# Substitutions in a nanobody designed against a Clostridium PAS fold protein

The target is a PAS fold protein from Clostridium, possibly a single domain of it.

Target sequence: MSNITALRGIKELPFIVANDDVIVEVSQQFLDMTEFTVEDFKNKNIVELFRVLRVGPGVSYENIDDTTDYFLFTKSFEVKFVNIKVTGDIQEKVYVF

Starting nanobody, numbered sequentially along the chain: QVQLVETGGGLVQAGGSLRLSCVASGGNFNTDAVGWFRQAPGKERDFVAGIYVDDGATYYQDSVKGRFTISRDNAKNTVYLQMNSLKPEDTAVYYCKAADMGVGADRRPRSVWGRGTLVTVSS

In silico complex, binder last:
């Protein structure tokens, strides 16, 4: 089973999906983890999402390394440490946090 | 040893205004973002408004848009929440929270809460 198929079928995962870098899907688990709403990301570019969450170290959504511990800040300014996995291609790219 | 102190709370009539202040002092802490939160009796602490220092971006809870304004005084390391057209449902303890995002330093990213200031809006 591909990672994309498994991820889209499991509501427990915090993921987002982008088409041509535009956010088209945000899982409920992602919204719960980050405390943002879908309206905060609706039709936004993935670059803006990484900026809003202040993803670090560095802000480079194009070169995510799945062995790096990244951090992000929730809407309530709580720090979360995550490993980010990216699968798919530019037409349908899935980011799992 | 960073400390956040909120001031400006009090009792106000519905339709009135208050300005809250959040001052950060001490410590090895860069105030990269500041937010206001509120907690009404028996409820969870809710986000109200936030400001990011680097680009000045602001975010508001929908119920306060157009009535509340978050702003920052660059010289005083102070963040304000101007609350206009206050309603009884705005009654809560208001907390500020600051985040140090660790940019350009060997500090880990972290956040700290202030102690809170009570706002009571009477009808």
């Amino acid at each position: 089973m591909s990672n994309i198929t498994a991820l889209r079928g499991i509501k427990e995962l915090p993921f987002i999906v982008a088409n041509d870098d535009v956010i088209v899907e945000v899982s409920q688990q992602f919204l719960d983890m980050t405390e943002f709403t879908v309206e905060d990301f609706k039709n936004k570019n993935i670059v803006e999402l990484f900026r809003v969450l202040r993803v670090g170290p560095g802000v480079s959504y194009e070169n995510i390394d799945d062995t790096t511990d990244y951090f992000l800040f929730t809407k309530s300014f709580e720090v979360k440490f995550v490993n980010i996995k990216v699968t798919g291609d530019i037409q349908e790219k899935v980011y799992v946090f | 040893q960073v400390q956040l102190v909120e001031t400006g709370g009090g009792l106000v009539q519905a339709g009135g205004s208050l300005r809250l202040s959040c001052v950060a002092s001490g410590g090895n802490f860069n105030t990269d973002a500041v937010g206001w939160f509120r907690q009404a009796p028996g409820k969870e602490r809710d986000f109200v408004a936030g400001i990011y220092v680097d680009d000045g971006a602001t975010y508001y809870q929908d119920s306060v848009k157009g009535r509340f304004t978050i702003s920052r005084d660059n010289a005083k390391n102070t963040v304000y929440l101007q609350m206009n057209s206050l309603k009884p449902e705005d009654t809560a303890v208001y907390y500020c929270k600051a985040a140090d995002m660790g940019v350009g330093a060997d500090r880990r990213p972290r956040s700290v809460w202030g102690r809170g200031t009570l706002v009571t809006v009477s009808s």

All structures and binding effects described here are computed, and none has been measured.

## The base of CDR3 and the CDR2 loop

Round 1 makes Lys97Thr at the base of the binder's CDR3. The starting design has no reliable pose on the target, so Lys97 has no assignable contacts. The predicted effect is negative, and the starting design remains the parent. The variant also lacks a reliable pose, so contacts cannot explain the cost of exchanging a long, positive side chain for a short, neutral one.

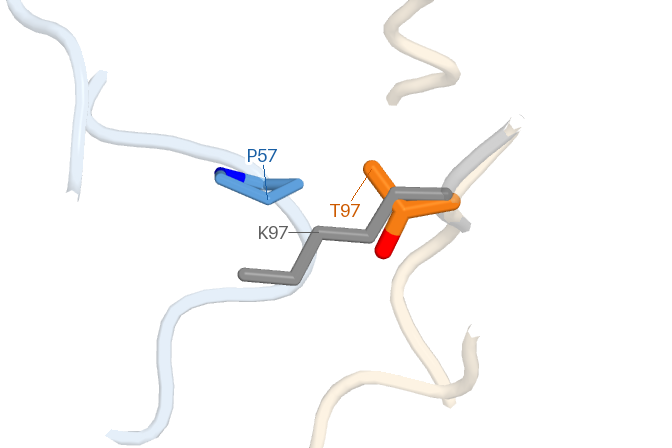
Lys97Thr near target Pro57, with the old binder laid onto the new pose; in close-ups the old side chain is gray, the new one orange and target residues blue. In every panel, a dashed line is a polar contact in that particular model; the text goes by what most predictions agree on, which may be fewer bonds.

Round 2 pairs Val53Arg with Ala57Ser in CDR2, where neither original residue has known contacts. Computed binding stays about level, and the pair is not kept. Adding a positive charge and a hydroxyl leaves the placement uncertain, and their separate effects cannot be read.

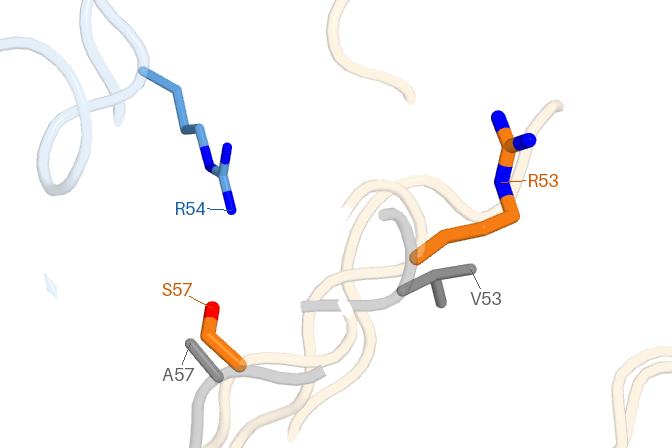
Ala57Ser and Val53Arg, shown with target Arg54.

Round 3 tests Tyr52Phe in CDR2, again with no established contacts for the old residue. The variant is predicted to bind worse and is dropped. It keeps the ring and loses only the hydroxyl, which suggests that this group is useful, although there is still no dependable pose to show how.

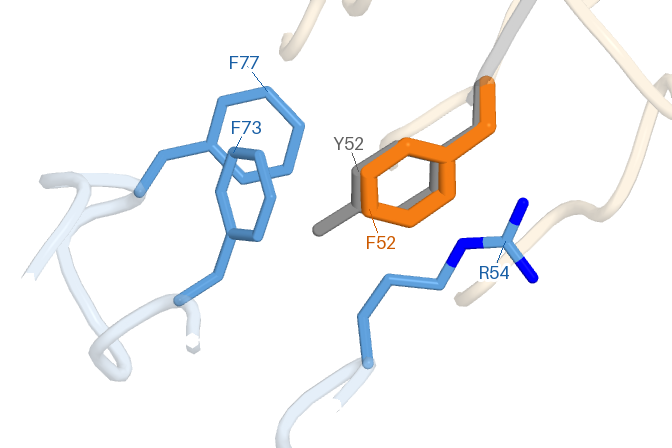
Tyr52Phe with target Arg54, Phe73 and Phe77, the old binder laid onto the new pose.

## CDR1 around position 33

Round 4 combines Ala33Pro in CDR1 with Arg108Thr in CDR3, starting from the same unplaced parent. Computed binding goes up, and this variant becomes the parent. A credible pose now appears, in which Pro33 packs against target Phe77 and Thr108 makes no consistent contact. Proline restricts the backbone and offers a nonpolar ring to the aromatic side chain, so it is the likelier contributor, though this round alone cannot separate the two.

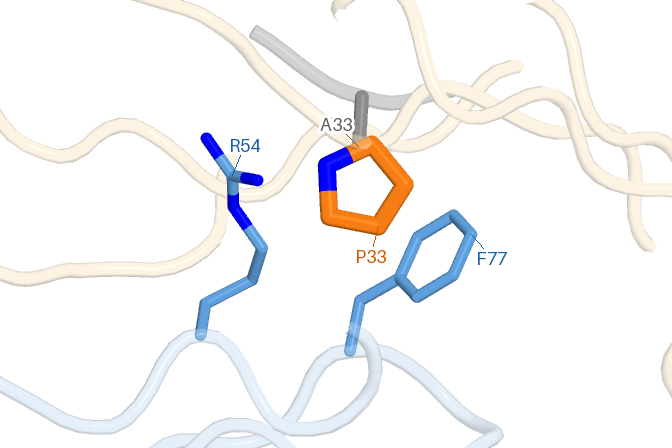
Ala33Pro, shown with target Arg54 and Phe77.

Round 5 makes Pro33Ala, removing the ring that lies against target Phe77 while leaving Thr108 in place. The predicted effect is negative, so Pro33 stays. With alanine the pose becomes uncertain again. This isolates a contribution from proline, probably through its packing, its hold on the loop, or both.

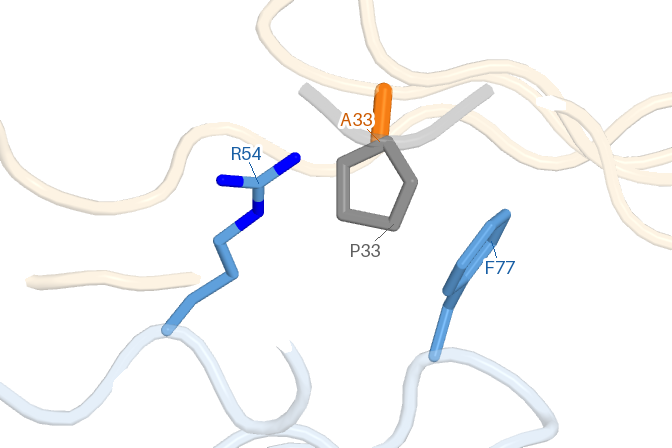
Pro33Ala, shown with target Arg54 and Phe77.

## CDR2 and the target's Arg51 to Arg54 stretch

Round 6 introduces Tyr52Pro. In the parent, Tyr52 hydrogen-bonds to the backbone of target Val52 and packs against that residue and target Arg54. Computed binding goes down sharply, and the substitution is discarded. No reliable pose remains. Proline has neither the reach nor the hydroxyl of tyrosine and may distort CDR2; with round 3, this suggests that the whole tyrosine side chain matters.

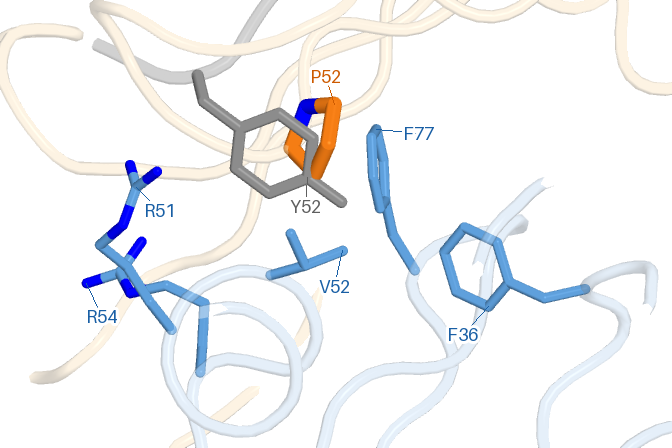
Tyr52Pro, shown with target Phe36, Arg51, Val52, Arg54 and Phe77.

Round 7 makes Tyr52Glu, Asp55Lys and Tyr59Lys, all in CDR2. Tyr52 has the contacts just described, Asp55 forms a salt bridge with target Arg51, and Tyr59 grazes target Val52. This variant is predicted to bind far worse, and the parent stands. The binder can no longer be placed with confidence. Lys55 would put a positive charge beside an arginine, and two aromatic rings are lost, but the damage cannot be divided among the three.

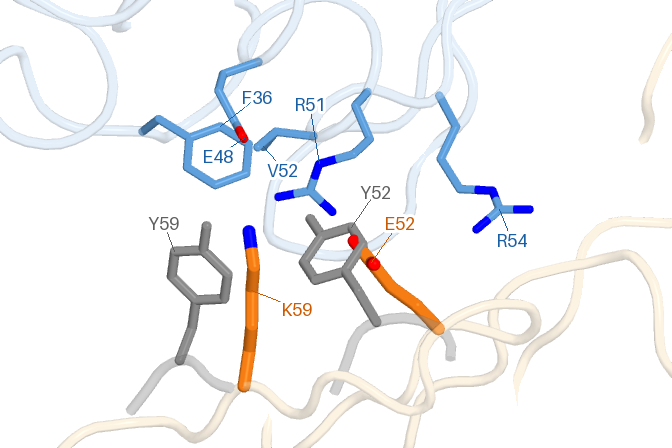
Tyr52Glu and Tyr59Lys, shown with target Phe36, Glu48, Arg51, Val52 and Arg54.

## The target's aromatic face

Round 8 joins Val34Phe and Gly35Phe in CDR1 with Lys97Asp. Val34 and Gly35 only brush target Phe77. Lys97 packs on target Ser76 and Phe77, hydrogen-bonds to the Ser76 backbone and forms a salt bridge with target Glu78. The predicted effect is strongly negative, and none of the three is retained. The pose is lost, perhaps because Asp97 would repel Glu78, or because two bulky rings crowd the interface or the nanobody's own core.

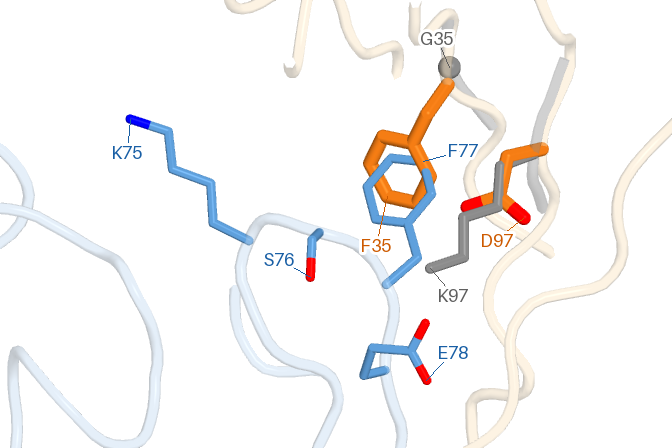
Lys97Asp and Gly35Phe with target Lys75, Ser76, Phe77 and Glu78, the variant laid onto the earlier design's pose.

Round 9 makes Met101Phe and Pro109Val in CDR3. Met101 lies against target Arg54 and Phe73, while Pro109 sits among target Phe71, Phe73, Val79 and Phe81. Computed binding goes down, so the parent is unchanged. The variant has no trustworthy pose even though both replacements are hydrophobic. Shape therefore seems to matter here: phenylalanine is less adaptable than methionine, and valine lacks proline's backbone constraint. Either change could be responsible.

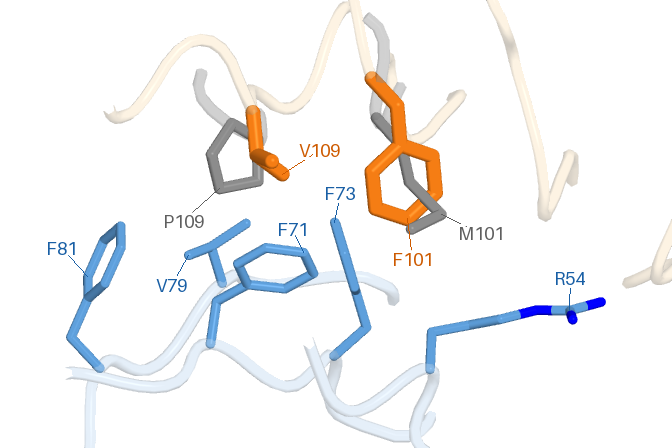
Pro109Val and Met101Phe, shown with target Arg54, Phe71, Phe73, Val79 and Phe81.

Round 10 combines Pro33Val, Lys97Tyr and Ala99Gly. In the parent, Pro33 meets target Phe77, Lys97 engages target Ser76, Phe77 and Glu78, and Ala99 in CDR3 packs on target Phe73. The combination is predicted to bind much worse and is set aside. Its placement is uncertain. Removing a proline ring, a positive charge and a packing methyl group plausibly loosens both loops, though no single cause is isolated.

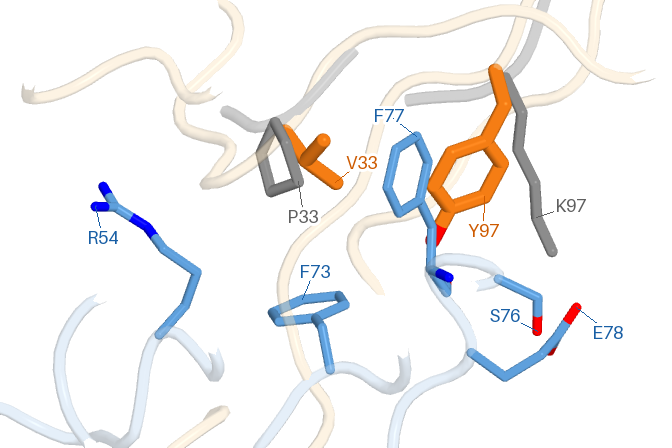
Lys97Tyr and Pro33Val with target Arg54, Phe73, Ser76, Phe77 and Glu78, the variant laid onto the earlier design's pose.

## The loops around the target's arginines and Phe73

Round 11 tests Asp32Glu in CDR1, where the aspartate forms a salt bridge with target Arg54. The predicted effect is negative, and Asp32 stays. Glu32 keeps the salt bridge, but binder Tyr52 loses its packing on Arg54. Elsewhere, binder Phe47 gains packing on target Lys75, and binder Ser111 gains a hydrogen bond to the target's Phe77 backbone. The longer acid may disturb the fit around Arg54 by more than these additions repay.

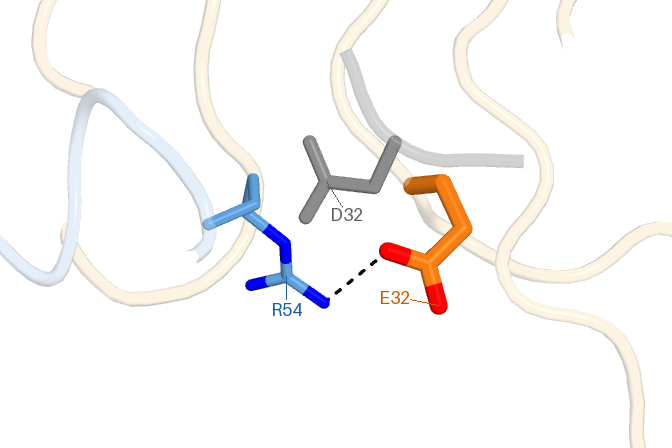
Asp32Glu, shown with target Arg54.

Round 12 makes Ala57Ser alone, at a CDR2 position that only skims target Arg51. Computed binding goes up, and the variant becomes the parent. Ser57 touches Arg51 just as lightly, but the backbone of binder Asp32 now hydrogen-bonds to target Arg54, and binder Tyr59 packs on target Lys75. The benefit is probably indirect, with the small polar residue settling the loop. In round 2 the same substitution brought no net gain, but it came with Val53Arg and in a parent without a reliable pose.

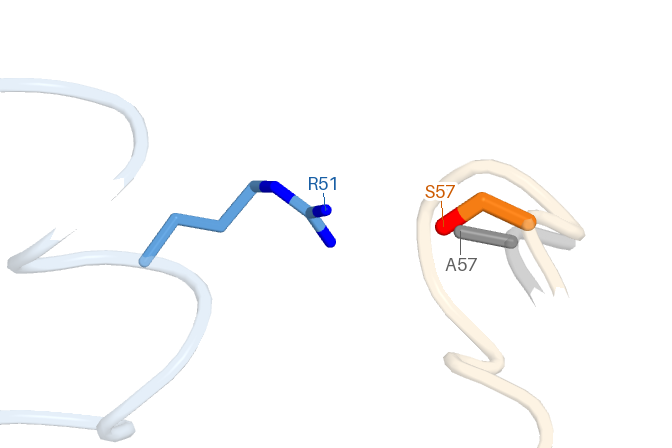
Ala57Ser, shown with target Arg51.

Round 13 introduces Ala99Tyr, enlarging a CDR3 residue that packs on target Phe73. The predicted effect is about neutral, and the substitution is not adopted. Tyr99 packs on target Phe73 and Val79 and hydrogen-bonds to the target's Phe77 backbone. The pose shifts, bringing binder Pro33 onto Phe73 and framework residue Phe47 onto target Ser76 and Phe77. However, binder Asp32 loses its salt bridge and backbone hydrogen bond to target Arg54, and binder Phe37 leaves Ser76. Gains and losses appear to cancel.

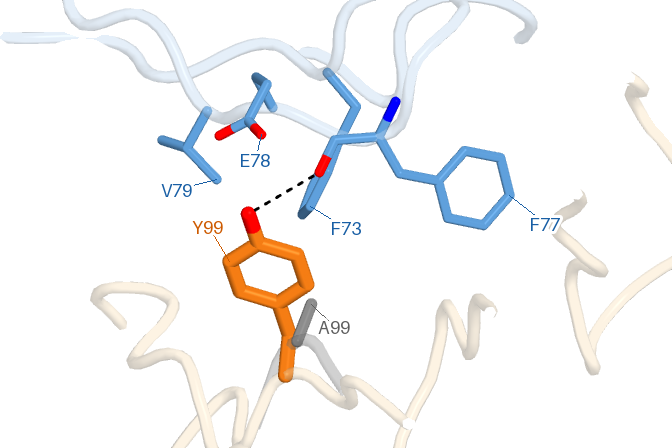
Ala99Tyr with target Phe73, Phe77, Glu78 and Val79, the old binder laid onto the new pose.

Round 14 pairs Asp32Gly with Asp54Glu. Binder Asp32 holds target Arg54 through packing, a salt bridge and a backbone hydrogen bond, while binder Asp54 in CDR2 forms salt bridges with target Arg51 and Arg54. Computed binding goes down steeply, and the parent is kept. No dependable pose survives. Glycine removes one acid and glutamate lengthens the other, so this basic patch may need both the charge and its exact placement.

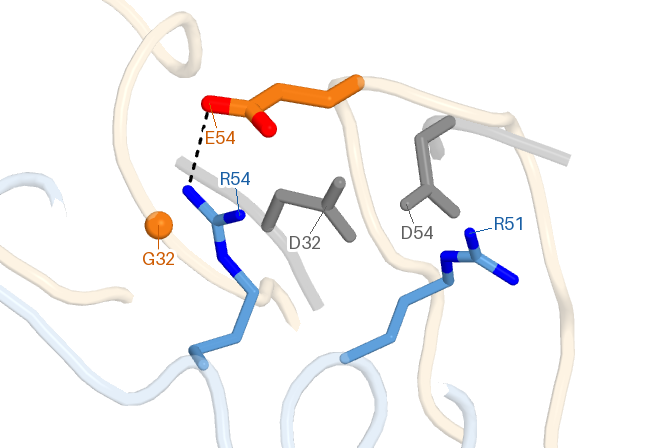
Asp54Glu and Asp32Gly, shown with target Arg51 and Arg54.

Round 15 makes Pro33Val and Asp54Thr, replacing the proline on target Phe77 and the aspartate that bridges the two target arginines. The variant is predicted to bind far worse and is not carried forward. It too has no reliable pose. Threonine cannot form salt bridges, and every replacement of Pro33 has come with a lost pose, so both substitutions may contribute.

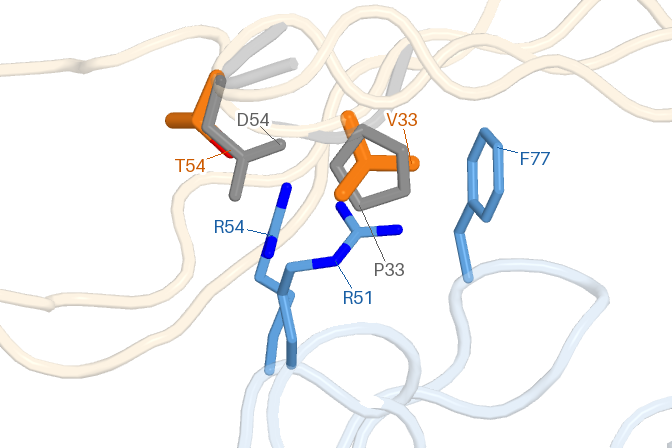
Pro33Val and Asp54Thr with target Arg51, Arg54 and Phe77, the variant laid onto the earlier design's pose.

## CDR3 and the target's strands

Round 16 combines Lys97Pro with Asp100Met. Lys97 hydrogen-bonds to the backbone of target Ser76, packs on target Phe77 and pairs with target Glu78; Asp100 makes only glancing contact with target Phe73. The predicted effect is negative, and both are dropped. The binder adopts a different pose, with Pro97 just reaching target Pro57 and Phe71 and Met100 making no lasting contact. Losing the lysine's polar interactions may release the earlier arrangement, in keeping with the poorer predictions for every other variant at position 97.

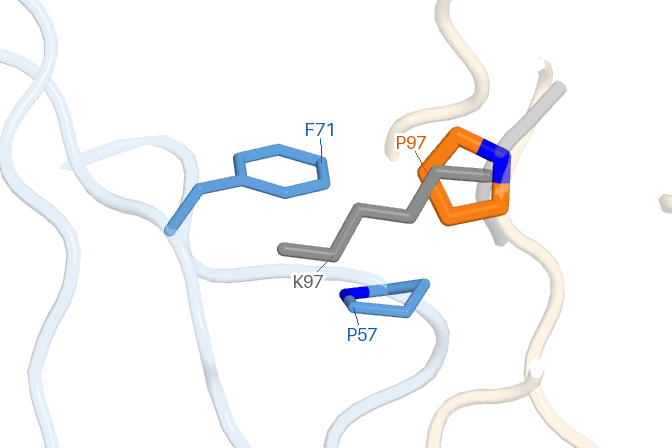
Lys97Pro with target Pro57 and Phe71, the old binder laid onto the new pose.

Round 17 makes Ala99Tyr, Arg107Gly and Thr108Arg in CDR3, the last restoring the starting residue. Ala99 packs on target Phe73, whereas Arg107 and Thr108 have no consistent target contact. This variant is predicted to bind better, and all three are kept. Tyr99 again packs on target Phe73 and Val79 and hydrogen-bonds to the Phe77 backbone. The pose shifts with the same gains and losses as in round 13. In addition, Arg108 packs on target Phe81, and Gly107 lightly touches target Pro57 and Phe71.

Because Ala99Tyr alone was about neutral, the improvement seems to need one or both of the other substitutions, perhaps together with the tyrosine. Glycine may give the loop the freedom to lay the long arginine side chain against the Phe81 ring.

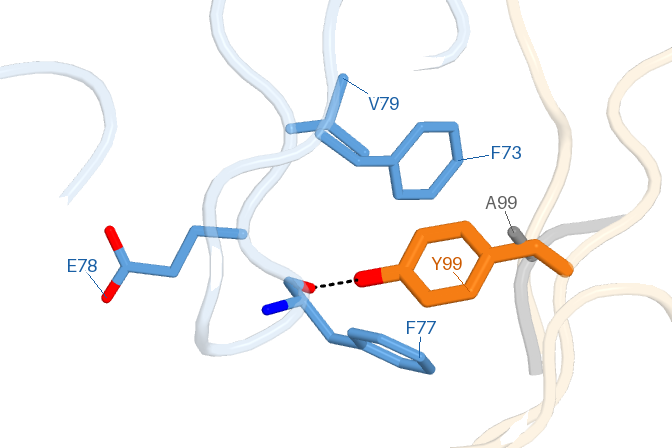
Ala99Tyr with target Phe73, Phe77, Glu78 and Val79, the old binder laid onto the new pose.

## The final complex and what the predictions favor

The round 17 design is the best overall. It differs from the start by Ala33Pro, Ala57Ser, Ala99Tyr and Arg107Gly, and is predicted to bind far better, with moderate confidence in the modelled interface.

Final sequence: QVQLVETGGGLVQAGGSLRLSCVASGGNFNTDPVGWFRQAPGKERDFVAGIYVDDGSTYYQDSVKGRFTISRDNAKNTVYLQMNSLKPEDTAVYYCKAYDMGVGADGRPRSVWGRGTLVTVSS

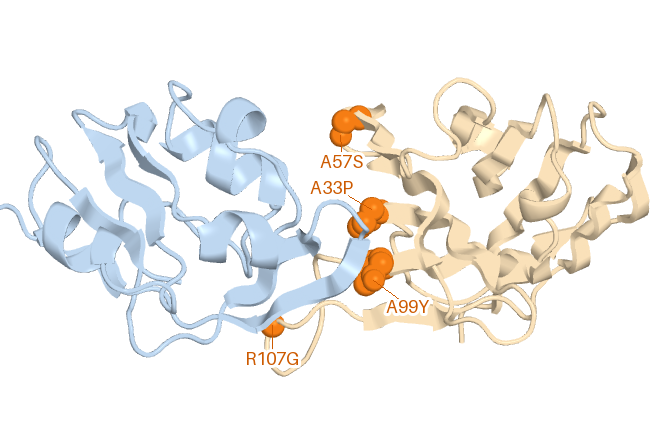
The whole final complex, with the target pale blue, the binder pale orange and side chains that differ from the start as orange spheres.

On the target's hydrophobic face, the predictions favor rings and long side chains that fit closely. Binder Pro33 packs on target Phe73 and Phe77, Tyr99 on Phe73 and Val79, and Pro109 on Phe71, Phe73 and Val79. Binder Met101 spans target Arg54 and Phe73, Arg108 covers Phe81, and Phe47 meets Ser76 and Phe77. Of these, Pro33 has the most direct support from a single substitution.

At the basic patch, the predictions favor short acids beside a tyrosine. Binder Asp54 pairs with target Arg54, Asp55 pairs with both Arg51 and Arg54, and Tyr52 packs on Arg54 and Phe77. Nearby, a small polar Ser57 appears to help indirectly, and binder Tyr59 rests on target Phe36 and Lys75. Binder Lys65 lies close to that same Lys75, a possible repulsion that remains untested.

The predictions disfavor replacing binder Pro33 or Tyr52 and, on the evidence of combined substitutions, removing or reversing the CDR2 acids or adding bulk at positions 34 and 35. They also favor keeping Asp32 and Lys97, although that evidence comes from earlier parents and neither is a main contact in the final pose.